A binder for bS6, a protein of the bacterial small ribosomal subunit, faced a mixed chemical problem. The site offered nonpolar and aromatic side chains on β-strands, interspersed with and bordered by charged groups. Covering such a surface means excluding water from the greasy parts while leaving the polar groups with partners.

Target sequence: MNYYESIFILNPELSPEETEKIKETMSEVVRKQGGEIHIVDDWGVKKLAYDVKKHKKGRYVLMQFLGSGGVLHELERNYRVNDSVIKFMSLRIEKEALQTASLKQGEESLSGTPPQQAEMRDS

Starting design, a 66-residue minibinder: NKELKKALKKIKESFLRLKREEMIEFLEGGEGPFPSEKARKELEEFFNKAWRKLQKIIKKIEEANQ

Folding the sequences together gives this model.
């Protein structure tokens, strides 16, 4: 069992309902393969530095989960076959690199500003 | 002591934020919709090595503080 961090970029033209459905679908893939979701953190729509499939923008979603390499492999297979997933990348991480303390804080931040943006100003 | 533990926690959080900024730049800068396995592995190794070094430094500081 390993911890993973996975970022995927969604079609920005999706409705909020369609967006939530895809996030839930990907979470179900992890759980069906015997994994466990740590966090699903939606960062909102951002400009892409390079057009991909005619899109200039994308919605960024971070997922962190516990699973086997088979869980990650199946998750990425589901990314590849989903027309709404523009780009993705997944990395194995150490348990201590999981987002801190409150598993739900990232999603509950409905102010539109992720916590990590505030910390950039202190450097 | 409490101030030291808070500072170490902030350092860990800053590392994770910078890692995510690098992941975003990597995703935005790639020409294809999917990263090459080699590029992904190299980034993964880079971050994990850096994270492990940071954890070792934090442990040394905590041990020196008893």

All structures and binding outcomes here came from computation, and none was measured. Each mutant was compared with the baseline, the best design up to that point. Substitutions always refer to the binder.

## Mutant 1: L43I and W51Y

L43I with W51Y decreased predicted affinity, so the starting design remained the baseline. In the binder's second helix, Ile43 kept leucine's contact with target Met89 and added Leu91. Trp51 had rested against target Glu94, Glu96 and Ala97; tyrosine lost Glu94 but hydrogen-bonded to the Glu96 backbone. The new contacts evidently did not compensate, though either substitution could have been responsible.

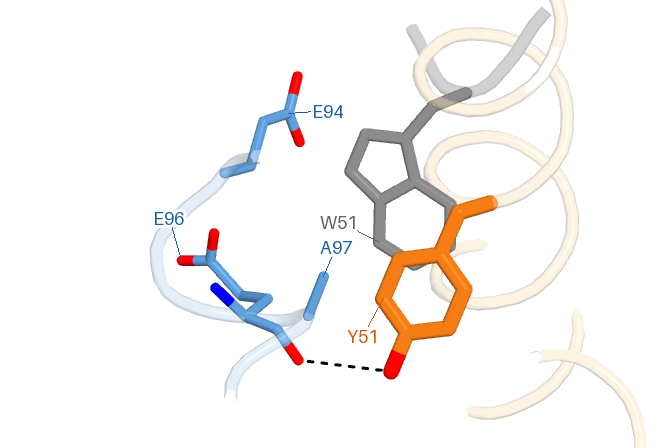
W51Y beside target Glu94, Glu96 and Ala97, with the old side chain gray, the new one orange and target residues blue. Each close-up shows one of several predicted models, with close polar atoms joined by dashes; the text counts only contacts that most of the models share.

## Mutant 2: L27D and W51V

With L27D and W51V, predicted affinity fell sharply, and the mutant was discarded. Leu27, in the first helix, had nestled among target Ile9, Lys87, Phe88 and Met89. No reliable binding geometry emerged. Burying a carboxylate there would be costly, and valine would cover much less surface than Trp51, so both were plausible causes.

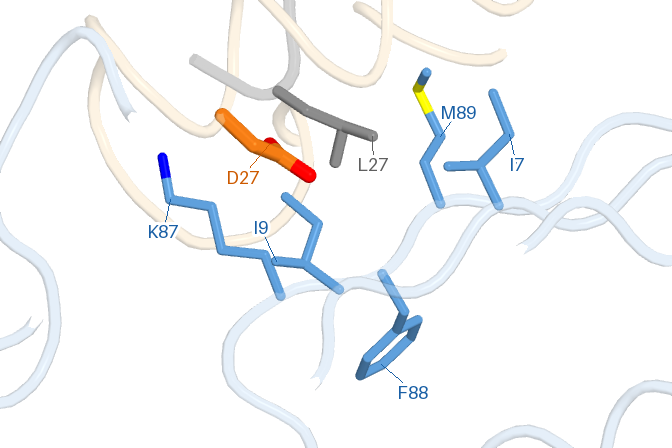
L27D laid onto the earlier design's pose, near target Ile7, Ile9, Lys87, Phe88 and Met89.

## Mutant 3: L16T and F34M

L16T and F34M left predicted affinity essentially unchanged, and the baseline stood. Binder position 16, in the first helix, traded target Ala97 for Leu103. In the binder's loop, Met34 retained phenylalanine's contact with target Phe88 but lost Arg80. Both positions seemed to allow some variation, unless opposing effects cancelled.

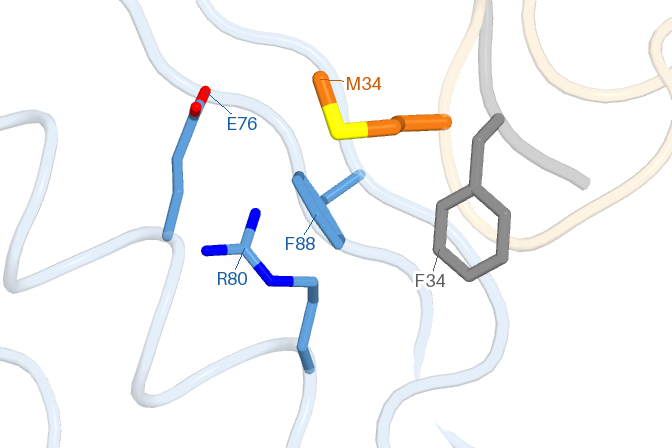
F34M with target Glu76, Arg80 and Phe88.

## Mutant 4: L16M and L27F

Predicted affinity decreased with L16M and L27F, and neither was kept. The mutant could not be placed confidently, so the fate of Leu16's contact with target Ala97 was unknown. Phenylalanine preserved the hydrophobic character of position 27, but its rigid ring may have fitted poorly where leucine had met target Ile9 and Met89.

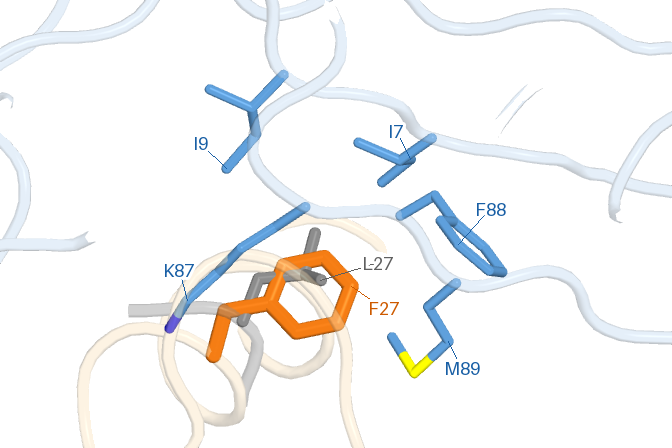
L27F laid onto the earlier design's pose, near target Ile7, Ile9, Lys87, Phe88 and Met89.

## Mutant 5: R20L and R52E

R20L and R52E brought a large decrease in predicted affinity and were dropped. Arg20, in the first helix, had formed a salt bridge with target Glu5, lain against Trp43 and hydrogen-bonded to Gln99. Arg52, in the second, had paired with target Glu94. The new pose was uncertain, but leucine cannot make those polar bonds, and glutamate would probably repel Glu94.

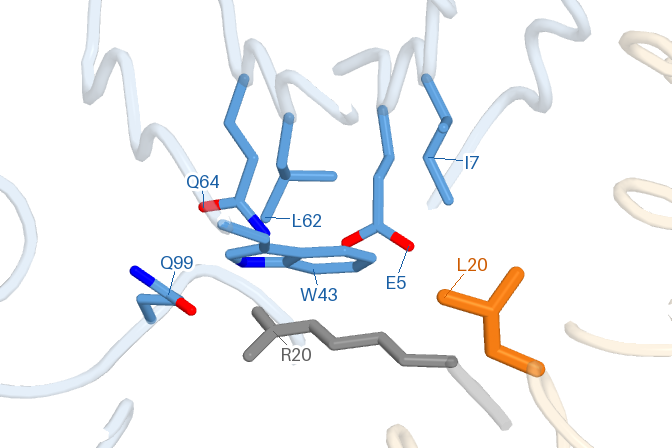
R20L laid onto the earlier design's pose, near target Glu5, Trp43, Leu62 and Gln99.

## Mutant 6: E13I and F26L

E13I and F26L increased predicted affinity, and this mutant became the baseline. Both lay in the first helix. Position 13 had no persistent target contact before or after, while Leu26 touched target Met89 as phenylalanine had. Binder Arg40 now also reached Met89. Perhaps the smaller leucine let neighbors settle around the methionine, but the substitutions were not separated.

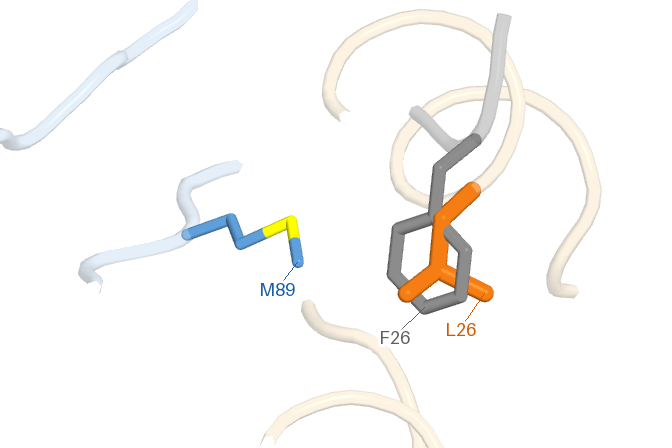
F26L beside target Met89.

## Mutant 7: R40M and E44Y

Combining R40M with E44Y greatly decreased predicted affinity, and the baseline held. Both original residues tied the second helix to a target strand: Arg40 touched Met89 and bonded to the Ser90 backbone, while Glu44 lay against Leu91 and Arg92 and bonded to the Arg92 backbone. No dependable pose remained, possibly because the replacements could not reproduce those hydrogen bonds.

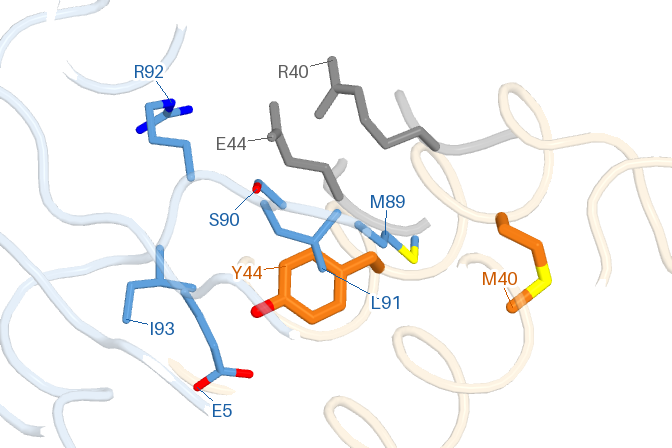
R40M and E44Y laid onto the earlier design's pose, near target Met89, Ser90, Leu91 and Arg92.

## Mutant 8: I24S and G32D

For I24S with G32D, predicted affinity dropped steeply, and the pair was set aside. Ile24, in the first helix, had covered target Trp43 and Tyr60, and the backbone of loop residue Gly32 had bonded to target Lys87. The mutant's placement was unresolved. Serine would cover aromatic rings poorly, and aspartate might have disfavored a loop conformation accessible to glycine.

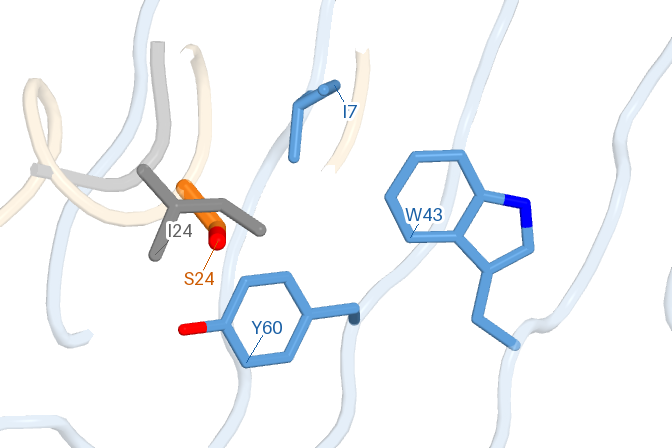
I24S with target Ile7, Trp43 and Tyr60.

## Mutant 9: L16I and E44R

Predicted affinity was much lower with L16I and E44R, which were not retained. No trustworthy pose was found. Arginine at 44 would put positive charge beside target Arg92 and probably forfeit glutamate's backbone hydrogen bond. The β-branched Ile16 might also have disturbed the helix near target Ala97, although the earlier tolerance of β-branched threonine argued against that.

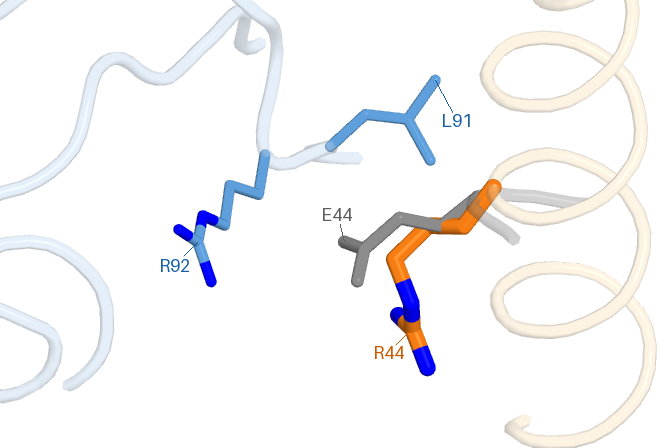
E44R beside target Leu91 and Arg92.

## Mutant 10: R20Q and R40I

R20Q together with R40I decreased predicted affinity markedly, leaving the baseline in place. The model gave no convincing arrangement. Glutamine lacked the charge for Arg20's salt bridge to target Glu5, and isoleucine's side chain could not replace Arg40's bond to the target Ser90 backbone. Each helix may thus have lost an anchor.

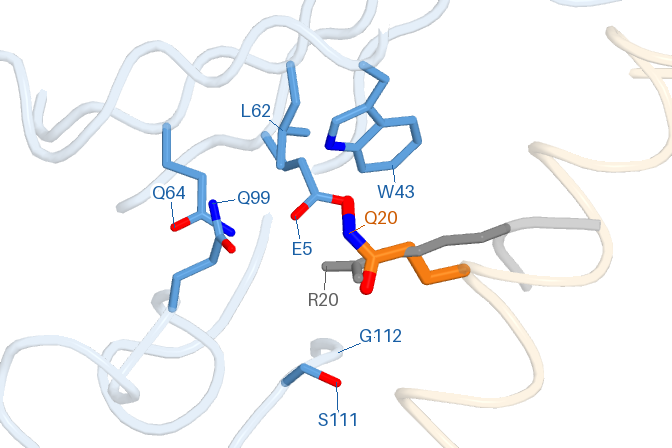
R20Q among target Glu5, Trp43, Leu62, Gln64 and Gln99.

## Mutant 11: E21K and G30S

Predicted affinity rose with E21K and G30S, and both entered the baseline. In the loop, Ser30 preserved glycine's backbone hydrogen bond to target Lys87 and added one through its hydroxyl. Position 21, in the first helix, made no lasting target contact in either form. The added bond offered a likely explanation, though the charge reversal could have helped indirectly.

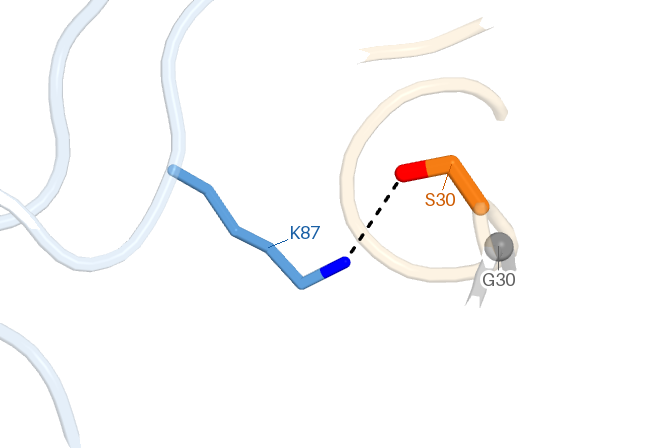
G30S beside target Lys87.

## Mutant 12: P33G and F34Y

The loop substitutions P33G and F34Y lowered predicted affinity and were not adopted. Gly33 kept proline's backbone-to-backbone bond with target Phe88, while Tyr34 touched Phe88 but no longer Arg80. The backbone bond to target Lys87 shifted from binder Gly32 to Glu28. Since Met34 had lost Arg80 without evident cost, loosening of the loop seemed the likelier cause.

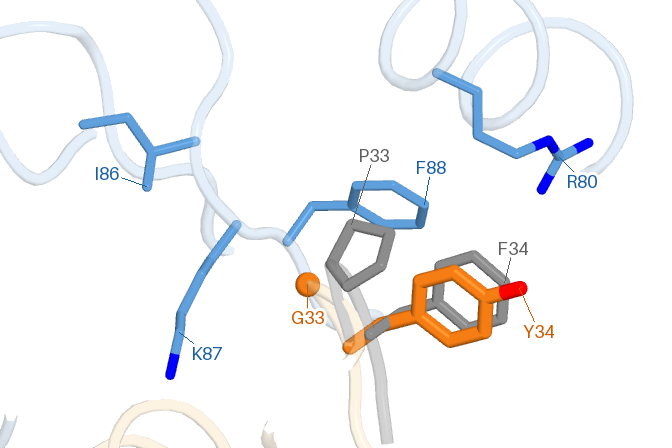
P33G and F34Y with target Arg80, Ile86, Lys87 and Phe88.

## Mutant 13: I13E and L26F

I13E and L26F, which restored the starting residues, caused a large decrease in predicted affinity; the baseline kept Ile13 and Leu26. Ile13 had by now come to touch target Leu103, and glutamate did too, while position 26 stayed on target Met89. However, binder Ser30's hydroxyl and Gly32's backbone lost target Lys87, and Arg40 left Met89, despite new contacts from Glu28 and Arg52. The effect apparently spread through neighboring residues.

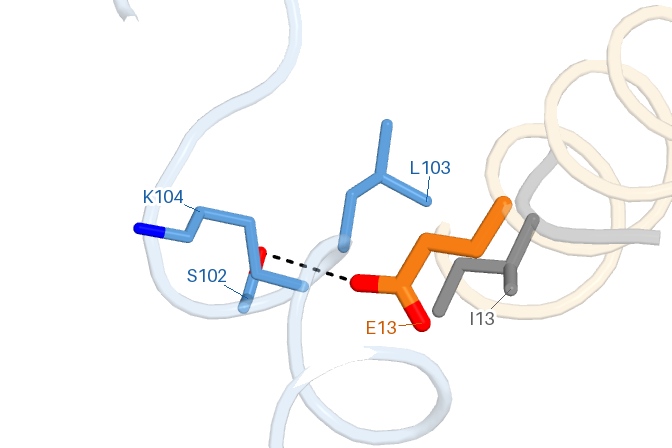
I13E near target Ser102, Leu103 and Lys104.

## Mutant 14: K6D and W51F

An increase in predicted affinity followed K6D and W51F, making this the new baseline. Phe51 touched target Glu94, Glu96 and Ala97, as tryptophan had. Binder Gln55 gained Glu96, whereas Ile24 lost target Tyr60. Position 6, in the first helix, had no stable target contact either way. The compact ring may have seated better, but the contacts did not clearly explain the gain.

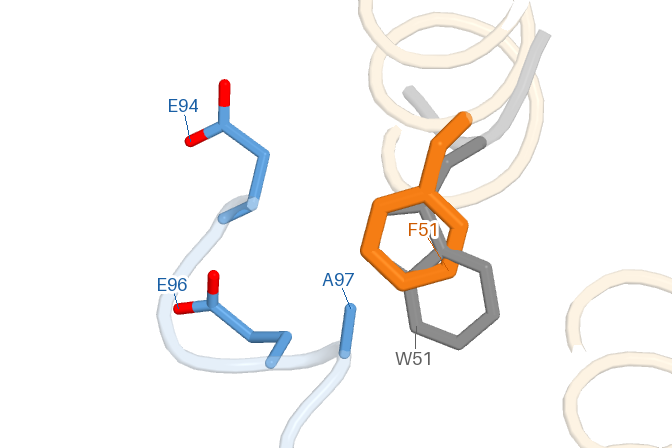
W51F against target Glu94, Glu96 and Ala97.

## Mutant 15: K9E and L43H

With K9E and L43H, predicted affinity decreased severely, and the baseline was retained. Lys9, in the first helix, had only grazed target Ser102, and glutamate made no regular contact. Leu43 had packed against target Leu91, which histidine scarcely reached. Binder Ser30 and Gly32 lost their bonds to target Lys87, although Gly29 gained one and Phe34 reached Met89. A polar ring in a nonpolar position may have unsettled the packing.

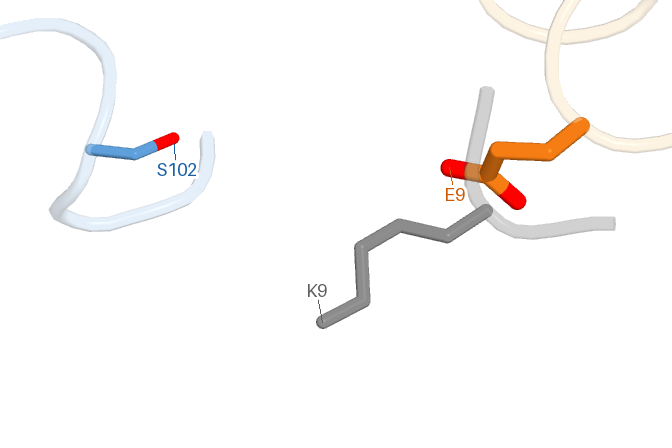
K9E near target Ser102.

## Mutant 16: R20Q and P33V

Pairing R20Q with P33V decreased predicted affinity, so neither was carried forward. Gln20 still touched target Trp43 and bonded to Gln99, but a neutral hydrogen bond replaced the salt bridge to Glu5. Val33 kept the backbone bond to target Phe88 and added packing against it. Loss of the ion pair or of proline's rigidity could have outweighed that addition.

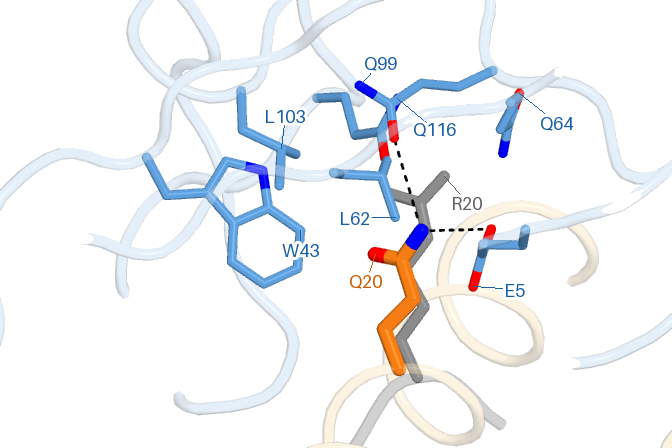
R20Q with target Glu5, Trp43, Leu62, Gln64 and Gln99.

## Mutant 17: N1S and K9E

Predicted affinity held about level with N1S and K9E, and the baseline stayed. The binder's first residue had no consistent target contact in either form, and Glu9 gave up only a glancing contact with target Ser102. This tolerance suggested that L43H had driven the decrease in mutant 15.

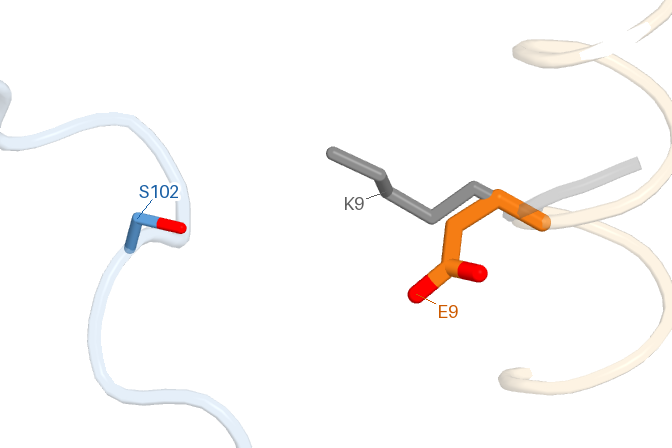
K9E beside target Ser102.

## Mutant 18: R17A and F51R

R17A and F51R decreased predicted affinity substantially and were rejected. Ala17, in the first helix, lost arginine's salt bridge to target Glu107. Arg51 touched only Glu96, giving up Glu94 and Ala97, and formed no salt bridge despite its acidic surroundings. Binder Lys12's bond to the Glu96 backbone, Gln55's contact with Glu96 and Gly32's bond to Lys87 also disappeared. Either substitution could have loosened the interface.

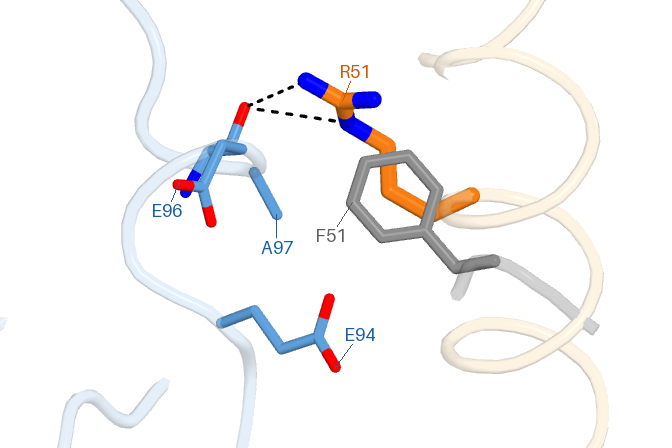
F51R near target Glu94, Glu96 and Ala97.

## What the target wanted

The best design was mutant 14, carrying K6D, E13I, E21K, F26L, G30S and W51F. Its modelled interface was confident, and its predicted affinity was far higher than the starting design's.

Final sequence: NKELKDALKKIKISFLRLKRKEMIELLEGSEGPFPSEKARKELEEFFNKAFRKLQKIIKKIEEANQ

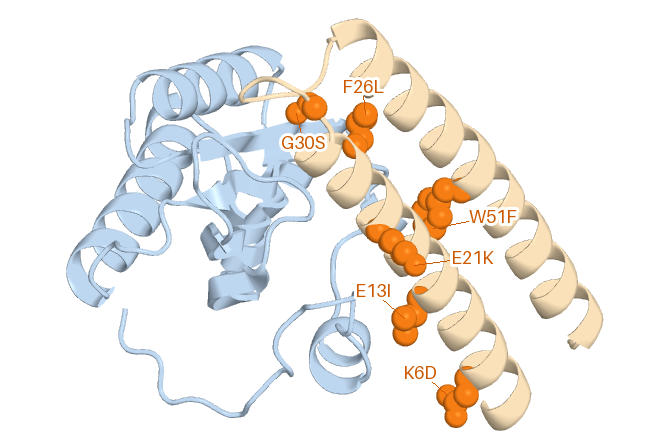
The final complex, with the target pale blue, the binder pale orange and side chains that differ from the start as orange spheres.

Because substitutions came in pairs, preferences at single positions remained inferences. The predictions favored an aliphatic center, with binder Met23, Leu26, Leu27 and Leu43 covering target Ile7, Ile9, Met89 and Leu91, and Ile24 on Trp43. Toward the edge they favored Ile13 by target Leu103 and Phe51 across Glu94, Glu96 and Ala97.

Around this center, they favored matched polar partners: binder Lys19 and Arg20 for target Glu5, Arg17 for Glu107, Arg52 for Glu94, and Arg40 and Glu44 for the backbone of Ser90 and Arg92. In the binder's loop, Ser30, Gly32 and Pro33 supplied hydrogen bonds to target Lys87 and Phe88. Binder positions 1 and 9 appeared permissive.

The predictions argued against polar or charged replacements at binder positions 24, 27, 43 and 51, aromatic bulk at 26 or 27, loss of the loop's Gly32 or Pro33, and removal or reversal of the charges that had partners on the target.